Designing an antibody Fv against sugar fermentation stimulation protein B

The surface our antibody covers on sugar fermentation stimulation protein B is a patch of helices and loops, where aromatic and aliphatic side chains lie among charged ones. Every structure here, and every gain, loss or tie in binding, is computed rather than measured.

The target: MEQKLIDWHPADIIAALRKRGTSMAAESRRSGLSSSTLANVLTRPWPKGEMIIARAIGTEPWVIWPSRYHDPITHEFIDRSKLIRKDRRRHSKA

The starting Fv: VH: EVKLVESGGGLVKLGGSLKLSCAASGFNFKIYFMSWVRQTPEKRLELVAAITGMMKDTYYPDTVKGLFTISRDNAKNTLYLQMSRLKSEDTALYYCTRIQFGPSGFQPFDYWGQGTSVTVSS VL: DIVLTQSTSSLSASLGDRVTITCRASQDISYSLSWYQQRPDGTVKLLIYYAKDLASGVPSRFSGSGSGTDYSLTITNLEQEDIATYFCQQNEFPYLFTFGGGTKLEIK

Here is the predicted structure of the unmutated complex.
Amino acid sequence: MEQKLIDWHPADIIAALRKRGTSMAAESRRSGLSSSTLANVLTRPWPKGEMIIARAIGTEPWVIWPSRYHDPITHEFIDRSKLIRKDRRRHSKA
Amino acid sequence: EVKLVESGGGLVKLGGSLKLSCAASGFNFKIYFMSWVRQTPEKRLELVAAITGMMKDTYYPDTVKGLFTISRDNAKNTLYLQMSRLKSEDTALYYCTRIQFGPSGFQPFDYWGQGTSVTVSS
Amino acid sequence: DIVLTQSTSSLSASLGDRVTITCRASQDISYSLSWYQQRPDGTVKLLIYYAKDLASGVPSRFSGSGSGTDYSLTITNLEQEDIATYFCQQNEFPYLFTFGGGTKLEIK
Repeated sequence: MEQKLIDWHPADIIAALRKRGTSMAAESRRSGLSSSTLANVLTRPWPKGEMIIARAIGTEPWVIWPSRYHDPITHEFIDRSKLIRKDRRRHSKA
Repeated sequence: EVKLVESGGGLVKLGGSLKLSCAASGFNFKIYFMSWVRQTPEKRLELVAAITGMMKDTYYPDTVKGLFTISRDNAKNTLYLQMSRLKSEDTALYYCTRIQFGPSGFQPFDYWGQGTSVTVSS
Repeated sequence: DIVLTQSTSSLSASLGDRVTITCRASQDISYSLSWYQQRPDGTVKLLIYYAKDLASGVPSRFSGSGSGTDYSLTITNLEQEDIATYFCQQNEFPYLFTFGGGTKLEIK
């Protein structure tokens, strides 16, 4: 298993949510966002959105998106979930 | 090299308790899901418990829910299984296993320890 | 829970033979199946993941195939070290991971 930085396919993420009795849109609304906003996580890095999805599925963000949580050259783990509280609480610009 | 070493097995009386340990090395333990798998005297393999990495969410089959507790110490790279109210059907060889990240939600058990034996006697 | 059935519990073959071990799932598991080798000394090794992909260091005489509910492990050119029990396992999160009953392979 040489390619451990392979992210889940978006279809598998959607299916995993359905098996838990929920959906991308429902989780987006439950989080105070518009129905379509959480889907942005499927196309670009967004630590808060990644955590919302991972918790709804019952896993961790770096399981679903290993490429977003590892250095692409060294393959060392980068815990981007630590950025969520700090950035959101201070209303910092992206 | 990935290495998993179980310990803490032994002979225990019906209704007793036992705590198993698994020392892990050679990988970033805290981000890997881990599990305990047992092999019964009839040679059947059963998942006993699984635990996520840093969030430490736990999963149990109904047969052991409320009786066994999986836990981990990520600072010590150690996985645990606390077993309580042991029954004769809990007699087995207990393996520590690592759960690998796979694409599409697929998660094979890519490394296994040698196992530690638990015998429950009346 | 997903039930996996290995219909053959034991099987004898000769050195050099080709053998096939089957595993049937109670529902479509979409290739989320692994094969494990347990040697007589109790050591367990991942052979095949995602139904058909060889794990690192596994000889090419092992292969996996199947889809949907029906999967198989094929061993060609059987060697003495292939004496083992072979287990299938479904690995589709969020289902609890379940194992087949095992198929013991003996060399006559």

Numbering runs sequentially along each chain, without a standard antibody scheme, and VH or VL marks the binder's residues. Each mutant is made from and compared with the current lead, initially the starting Fv.

Take VH p.Gly53Ser and p.Tyr59Arg in CDR-H2, with framework VL p.Tyr49Thr. The glycine backbone hydrogen-bonds to target Glu60, while neither tyrosine keeps a steady contact. True or false: these substitutions would favor predicted binding?

Prediction: False; they would disfavor it. VH Ser53 keeps the backbone bond and adds hydrogen bonds to target Glu60 and Trp62, and VH Thr52 also bonds to that glutamate. But VH Arg59 sits near target Arg20, and repulsion may outweigh those gains.

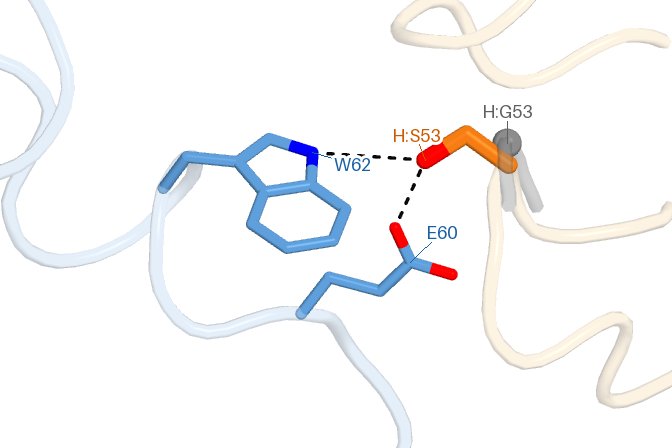
VH p.Gly53Ser beside target Glu60 and Trp62, with the old residue gray, the new orange and the target blue. Throughout, dashed lines are the polar contacts of just the one model drawn; the text counts only contacts that most of the models share.

VH Thr52 in CDR-H2 only brushes target Gly58 and Glu60. Is the VH p.Thr52Gln mutant modelled as a tighter or a looser binder?

Prediction: Neither; affinity roughly matches the current lead. The longer glutamine hydrogen-bonds to the backbone of target Gly58, perhaps only repaying the cost of immobilizing and desolvating it.

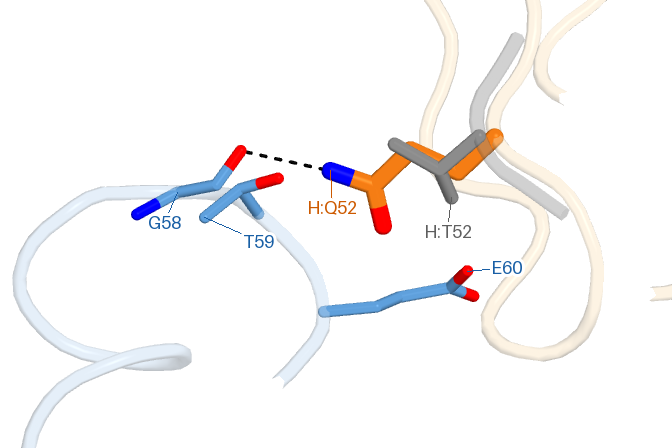
VH p.Thr52Gln with target Gly58, Thr59 and Glu60.

VH Gly105 in CDR-H3 grazes target Trp8, VL Ser56 in CDR-L2 grazes target Met1, and VL Tyr95 in CDR-L3 has no lasting contact. Do VH p.Gly105Lys, VL p.Ser56Met and VL p.Tyr95Met together leave computed binding unchanged?

Prediction: Yes, essentially unchanged. VL Met56 just reaches target Glu2 and the others find no steady partner, so the interface seems to gain little.

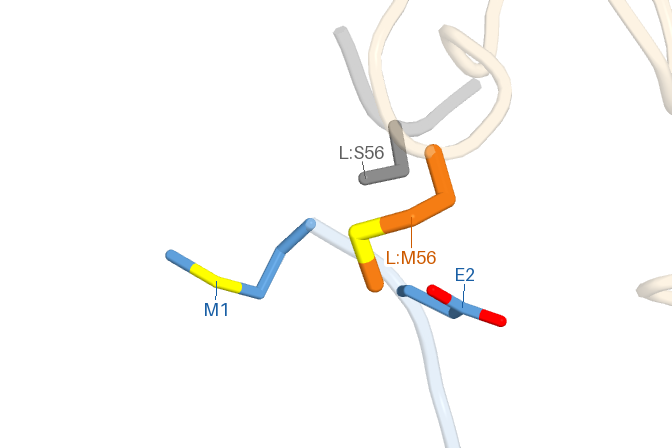
VL p.Ser56Met with target Met1 and Glu2.

Now combine VH p.Ile31Val, p.Phe33Gln and p.Thr52His. In CDR-H1, the isoleucine rests on target Phe77 and the phenylalanine covers target Thr59, Glu60 and Val63; the threonine skims target Gly58 and Glu60. Is this mutant worth pursuing?

Prediction: No, it binds far worse. It cannot be placed reliably on the target. Lost hydrophobic packing or crowding by histidine could contribute, but we cannot single out a substitution.

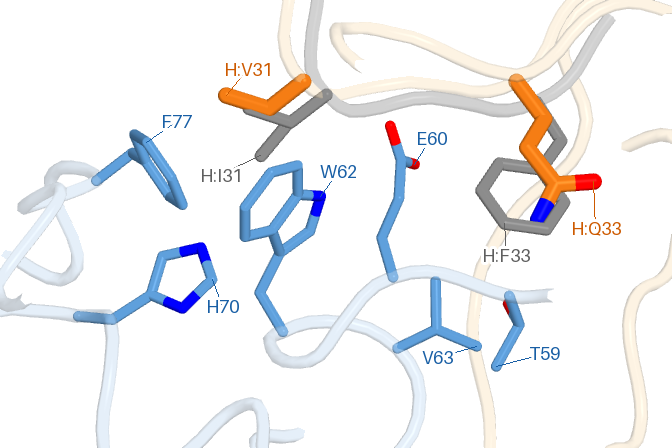
VH p.Ile31Val and p.Phe33Gln with target residues including Thr59, Glu60, Val63 and Phe77.

VL Glu92 in CDR-L3 forms a salt bridge with target Lys19. True or false: VL p.Glu92Tyr would favor predicted binding?

Prediction: False; binding would be about the same. Tyrosine lies against the lysine, and VH Ile31 gains target Trp62, while VL Phe93 leaves target Ile57 and Thr59. The new packing apparently balances the losses.

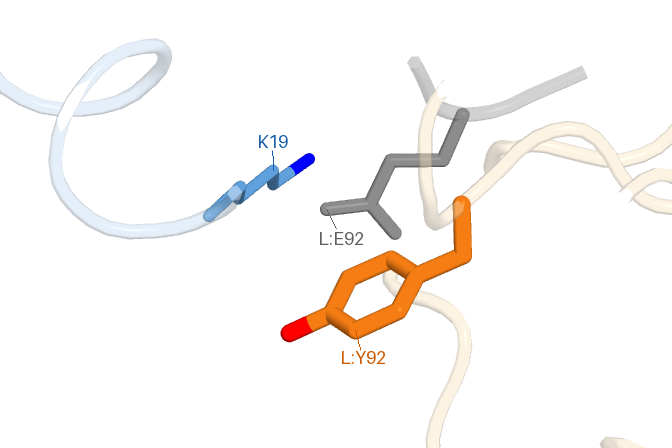
VL p.Glu92Tyr at target Lys19, with the old binder overlaid on the new pose.

Return to VH Tyr59, which has no stable partner on the target. Is the VH p.Tyr59Met mutant expected to bind more tightly or more loosely?

Prediction: Neither; it is about level with the current lead. Methionine finds no partner either, and VL Phe93 loses target Thr59. This position seems not to need an aromatic ring.

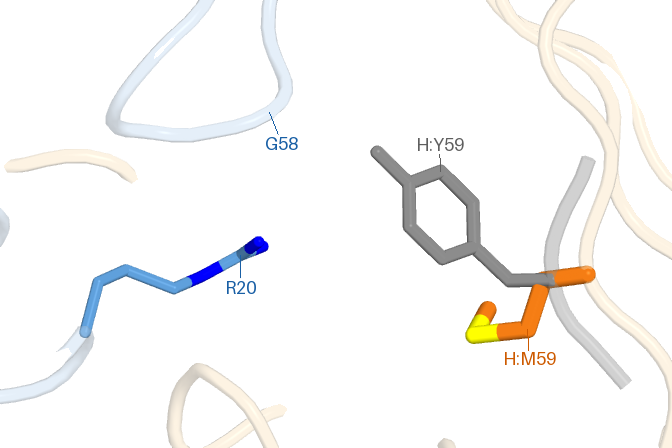
VH p.Tyr59Met with target Arg20 and Gly58.

Consider VH p.Ile31Met, p.Phe33Val and p.Asp110Thr. The isoleucine contacts target Phe77, the phenylalanine covers target Thr59, Glu60 and Val63, and the CDR-H3 aspartate scarcely meets target Met1. Does this set leave computed binding unchanged?

Prediction: No, binding goes up, and this mutant becomes the current lead. VH Met31 spans target Trp62 and Phe77, VH Thr110 rests on target Met1, and VH Val33 has no steady contact. VH Phe101 gains target Trp8 and Thr59, VH Pro103 loses target Ile6, and VL Phe93 trades target Ile57 and Thr59 for Lys19. Flexible, sulfur-bearing methionine suits aromatic neighbors, and the smaller valine may let the interface resettle, but credit belongs to the set.

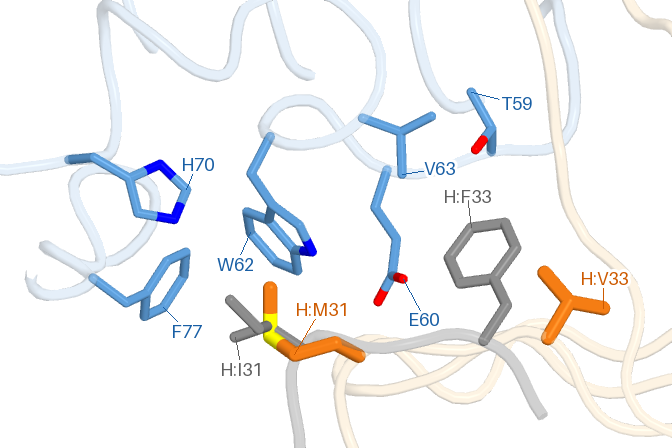
VH p.Ile31Met and p.Phe33Val with target residues including Thr59, Glu60, Trp62, Val63 and Phe77.

In this lead, VL Tyr95 lies against target Gly58 and hydrogen-bonds to its backbone. Is VL p.Tyr95Phe worth pursuing?

Prediction: No, it binds far worse. The ring still meets the glycine, but the hydrogen bond is gone. VH Phe101 also loses target Trp8, and VL Glu92 its bridge to target Lys19, although VH Arg98 gains a bond to the backbone of target Met1. Since only a hydroxyl is removed, it probably anchors this arrangement. The earlier mutant with methionine here had no such steady bond to lose.

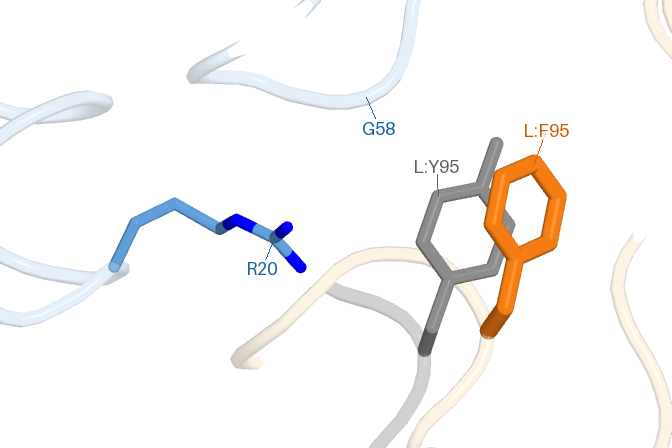
VL p.Tyr95Phe with target Arg20 and Gly58.

VL Ser32 in CDR-L1 makes only glancing contact with target Lys19. True or false: VL p.Ser32Gly would favor predicted binding?

Prediction: False; it would strongly disfavor it. No dependable bound arrangement emerges. So light a contact does not explain the loss; glycine may loosen the loop.

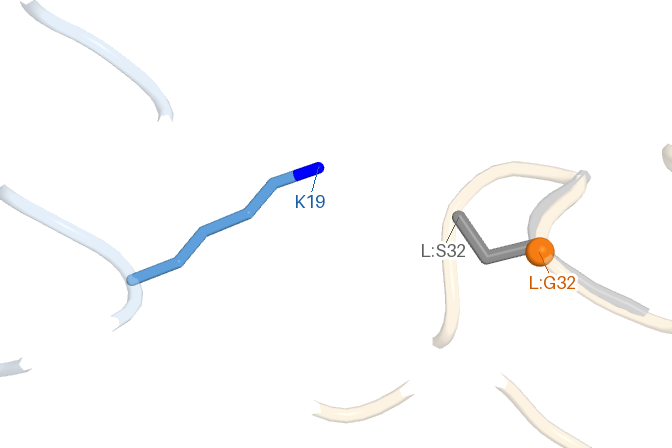
VL p.Ser32Gly near target Lys19, with the mutant overlaid on the earlier design's pose.

VH Met31 sits against target Trp62 and Phe77. Is VH p.Met31Leu modelled as tighter or looser?

Prediction: Neither; affinity is about the same, and methionine stays. Leucine reaches the same rings, suggesting that hydrophobic fit matters more than sulfur.

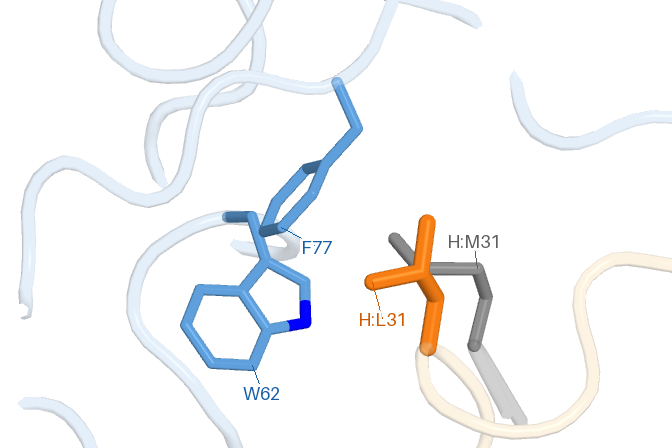
VH p.Met31Leu with target Trp62 and Phe77.

Next come VH p.Asp57Glu, VH p.Ser104Arg and VL p.Tyr95Pro. The CDR-H2 aspartate forms a salt bridge with target Arg55. The CDR-H3 serine hydrogen-bonds to target Asp12 and, through its backbone, Lys19, while the tyrosine holds target Gly58. Do these substitutions leave computed binding unchanged?

Prediction: No, binding drops sharply. The complex is too uncertain to read new contacts. Proline removes the tyrosine's ring and hydroxyl, arginine may be too bulky, and glutamate may misalign the bridge; their effects cannot be separated.

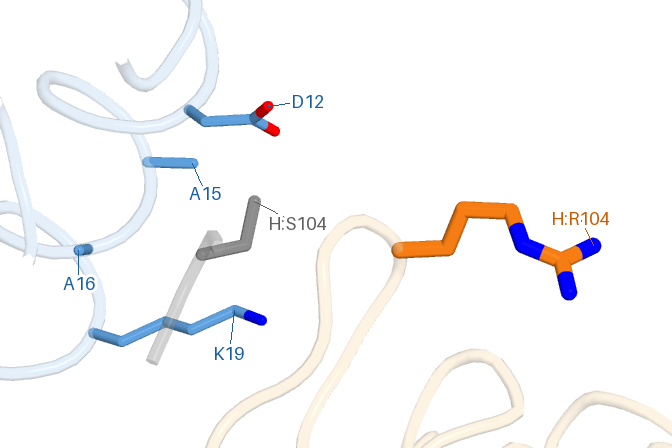
VH p.Ser104Arg near target Asp12, Ala15, Ala16 and Lys19, overlaid on the earlier design's pose.

VH Pro103 in CDR-H3 nestles against target Trp8 and Asp12. Is VH p.Pro103Ile worth pursuing?

Prediction: No, it binds much more weakly. Isoleucine only grazes those residues. Proline probably supplies both a compact ring against tryptophan and a backbone constraint that hydrophobicity alone cannot replace.

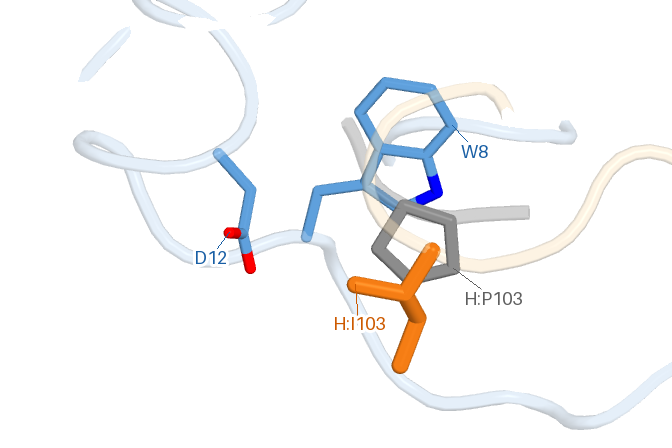
VH p.Pro103Ile with target Trp8 and Asp12.

Next door, VH Gly102 lightly touches target Trp8. True or false: VH p.Gly102Leu would favor predicted binding?

Prediction: True, and the substitution is carried forward. Leucine still only brushes the tryptophan, and VL Glu92 loses its salt bridge to target Lys19. The contacts do not explain the gain, though replacing glycine might steady the loop.

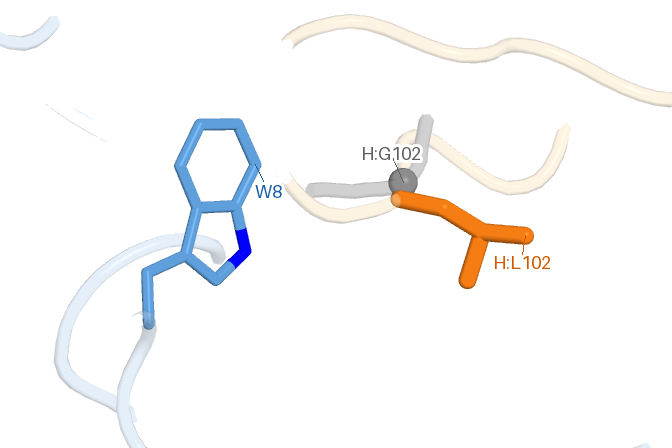
VH p.Gly102Leu with target Trp8.

In the same loop, VH Gln100 leans on target Met1. Is VH p.Gln100Leu expected to bind more tightly or more loosely?

Prediction: More tightly, making it the current lead. Leucine lies along target Met1, Glu2 and Gln3. Around it, VH Tyr32 meets target Gln3, the VH Phe101 backbone hydrogen-bonds to that glutamine, and VH Arg98 forms a salt bridge with target Glu2. A nonpolar surface may seat the target's N-terminus where its polar groups can find partners.

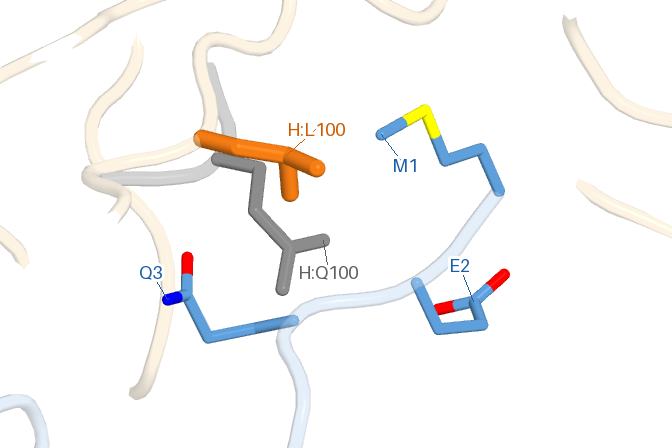
VH p.Gln100Leu with target Met1, Glu2 and Gln3.

Take VH p.Tyr59Arg, p.Leu100Ala and p.Tyr111Ser. VH Tyr59 now skims target Arg20 and Gly58, the leucine supports target Met1 through Gln3, and VH Tyr111 in CDR-H3 hydrogen-bonds to the backbone of target Met1. Does this combination leave computed binding unchanged?

Prediction: No, binding falls steeply. VH Ala100 barely reaches target Gln3, VH Ser111 has no steady contact, and VL Pro94 loses target Lys19. VH Arg59 again approaches target Arg20. Lost support for the N-terminus and charge repulsion plausibly both contribute.

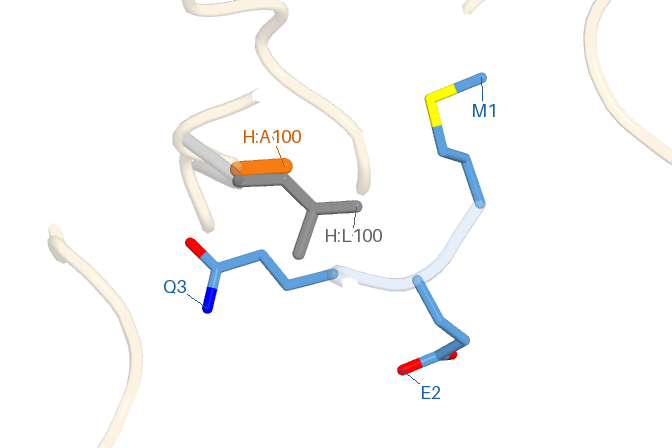
VH p.Leu100Ala with target Met1, Glu2 and Gln3.

The best design overall carries VH p.Ile31Met, p.Phe33Val, p.Gln100Leu, p.Gly102Leu and p.Asp110Thr, with VL unchanged. It is predicted to bind far better than the starting Fv, through a confidently modelled interface.

Its sequence: VH: EVKLVESGGGLVKLGGSLKLSCAASGFNFKMYVMSWVRQTPEKRLELVAAITGMMKDTYYPDTVKGLFTISRDNAKNTLYLQMSRLKSEDTALYYCTRILFLPSGFQPFTYWGQGTSVTVSS VL: DIVLTQSTSSLSASLGDRVTITCRASQDISYSLSWYQQRPDGTVKLLIYYAKDLASGVPSRFSGSGSGTDYSLTITNLEQEDIATYFCQQNEFPYLFTFGGGTKLEIK

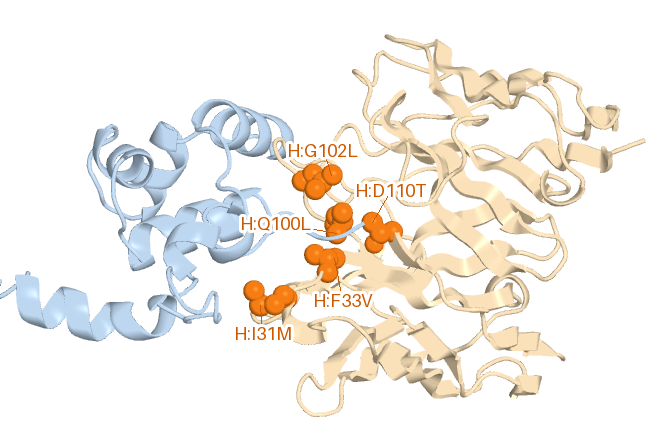
The final complex, with the target pale blue, the binder pale orange and side chains that differ from the start as orange spheres.

What, then, does this target want? The predictions favor methionine or leucine at VH 31 against target Trp62 and Phe77, in a design that also has valine at VH 33 and threonine at VH 110. They favor leucine at VH 100 along the target's N-terminus, with VH Tyr32, Arg98 and Tyr111 as polar partners. Near target Trp8 and Asp12, they favor aromatic VH Phe101, leucine over glycine at VH 102, rigid VH Pro103 and small, hydrogen-bonding VH Ser104.

In the modelled interface, the backbone of VH 53 to 55 holds target Glu60, VH Met54 and Met55 cover target Trp62, and VH Asp57 pairs with target Arg55. VL Phe93 and Pro94 rest on target Lys19, and VL Tyr95 appears to need its hydroxyl for the backbone of target Gly58.

The predictions disfavor glycine at VL 32, phenylalanine at VL 95 and isoleucine at VH 103. Positive charge at VH 59, beside target Arg20, is also suspect, though it is only tried in combination. An added hydrogen bond alone is no assurance of better predicted binding.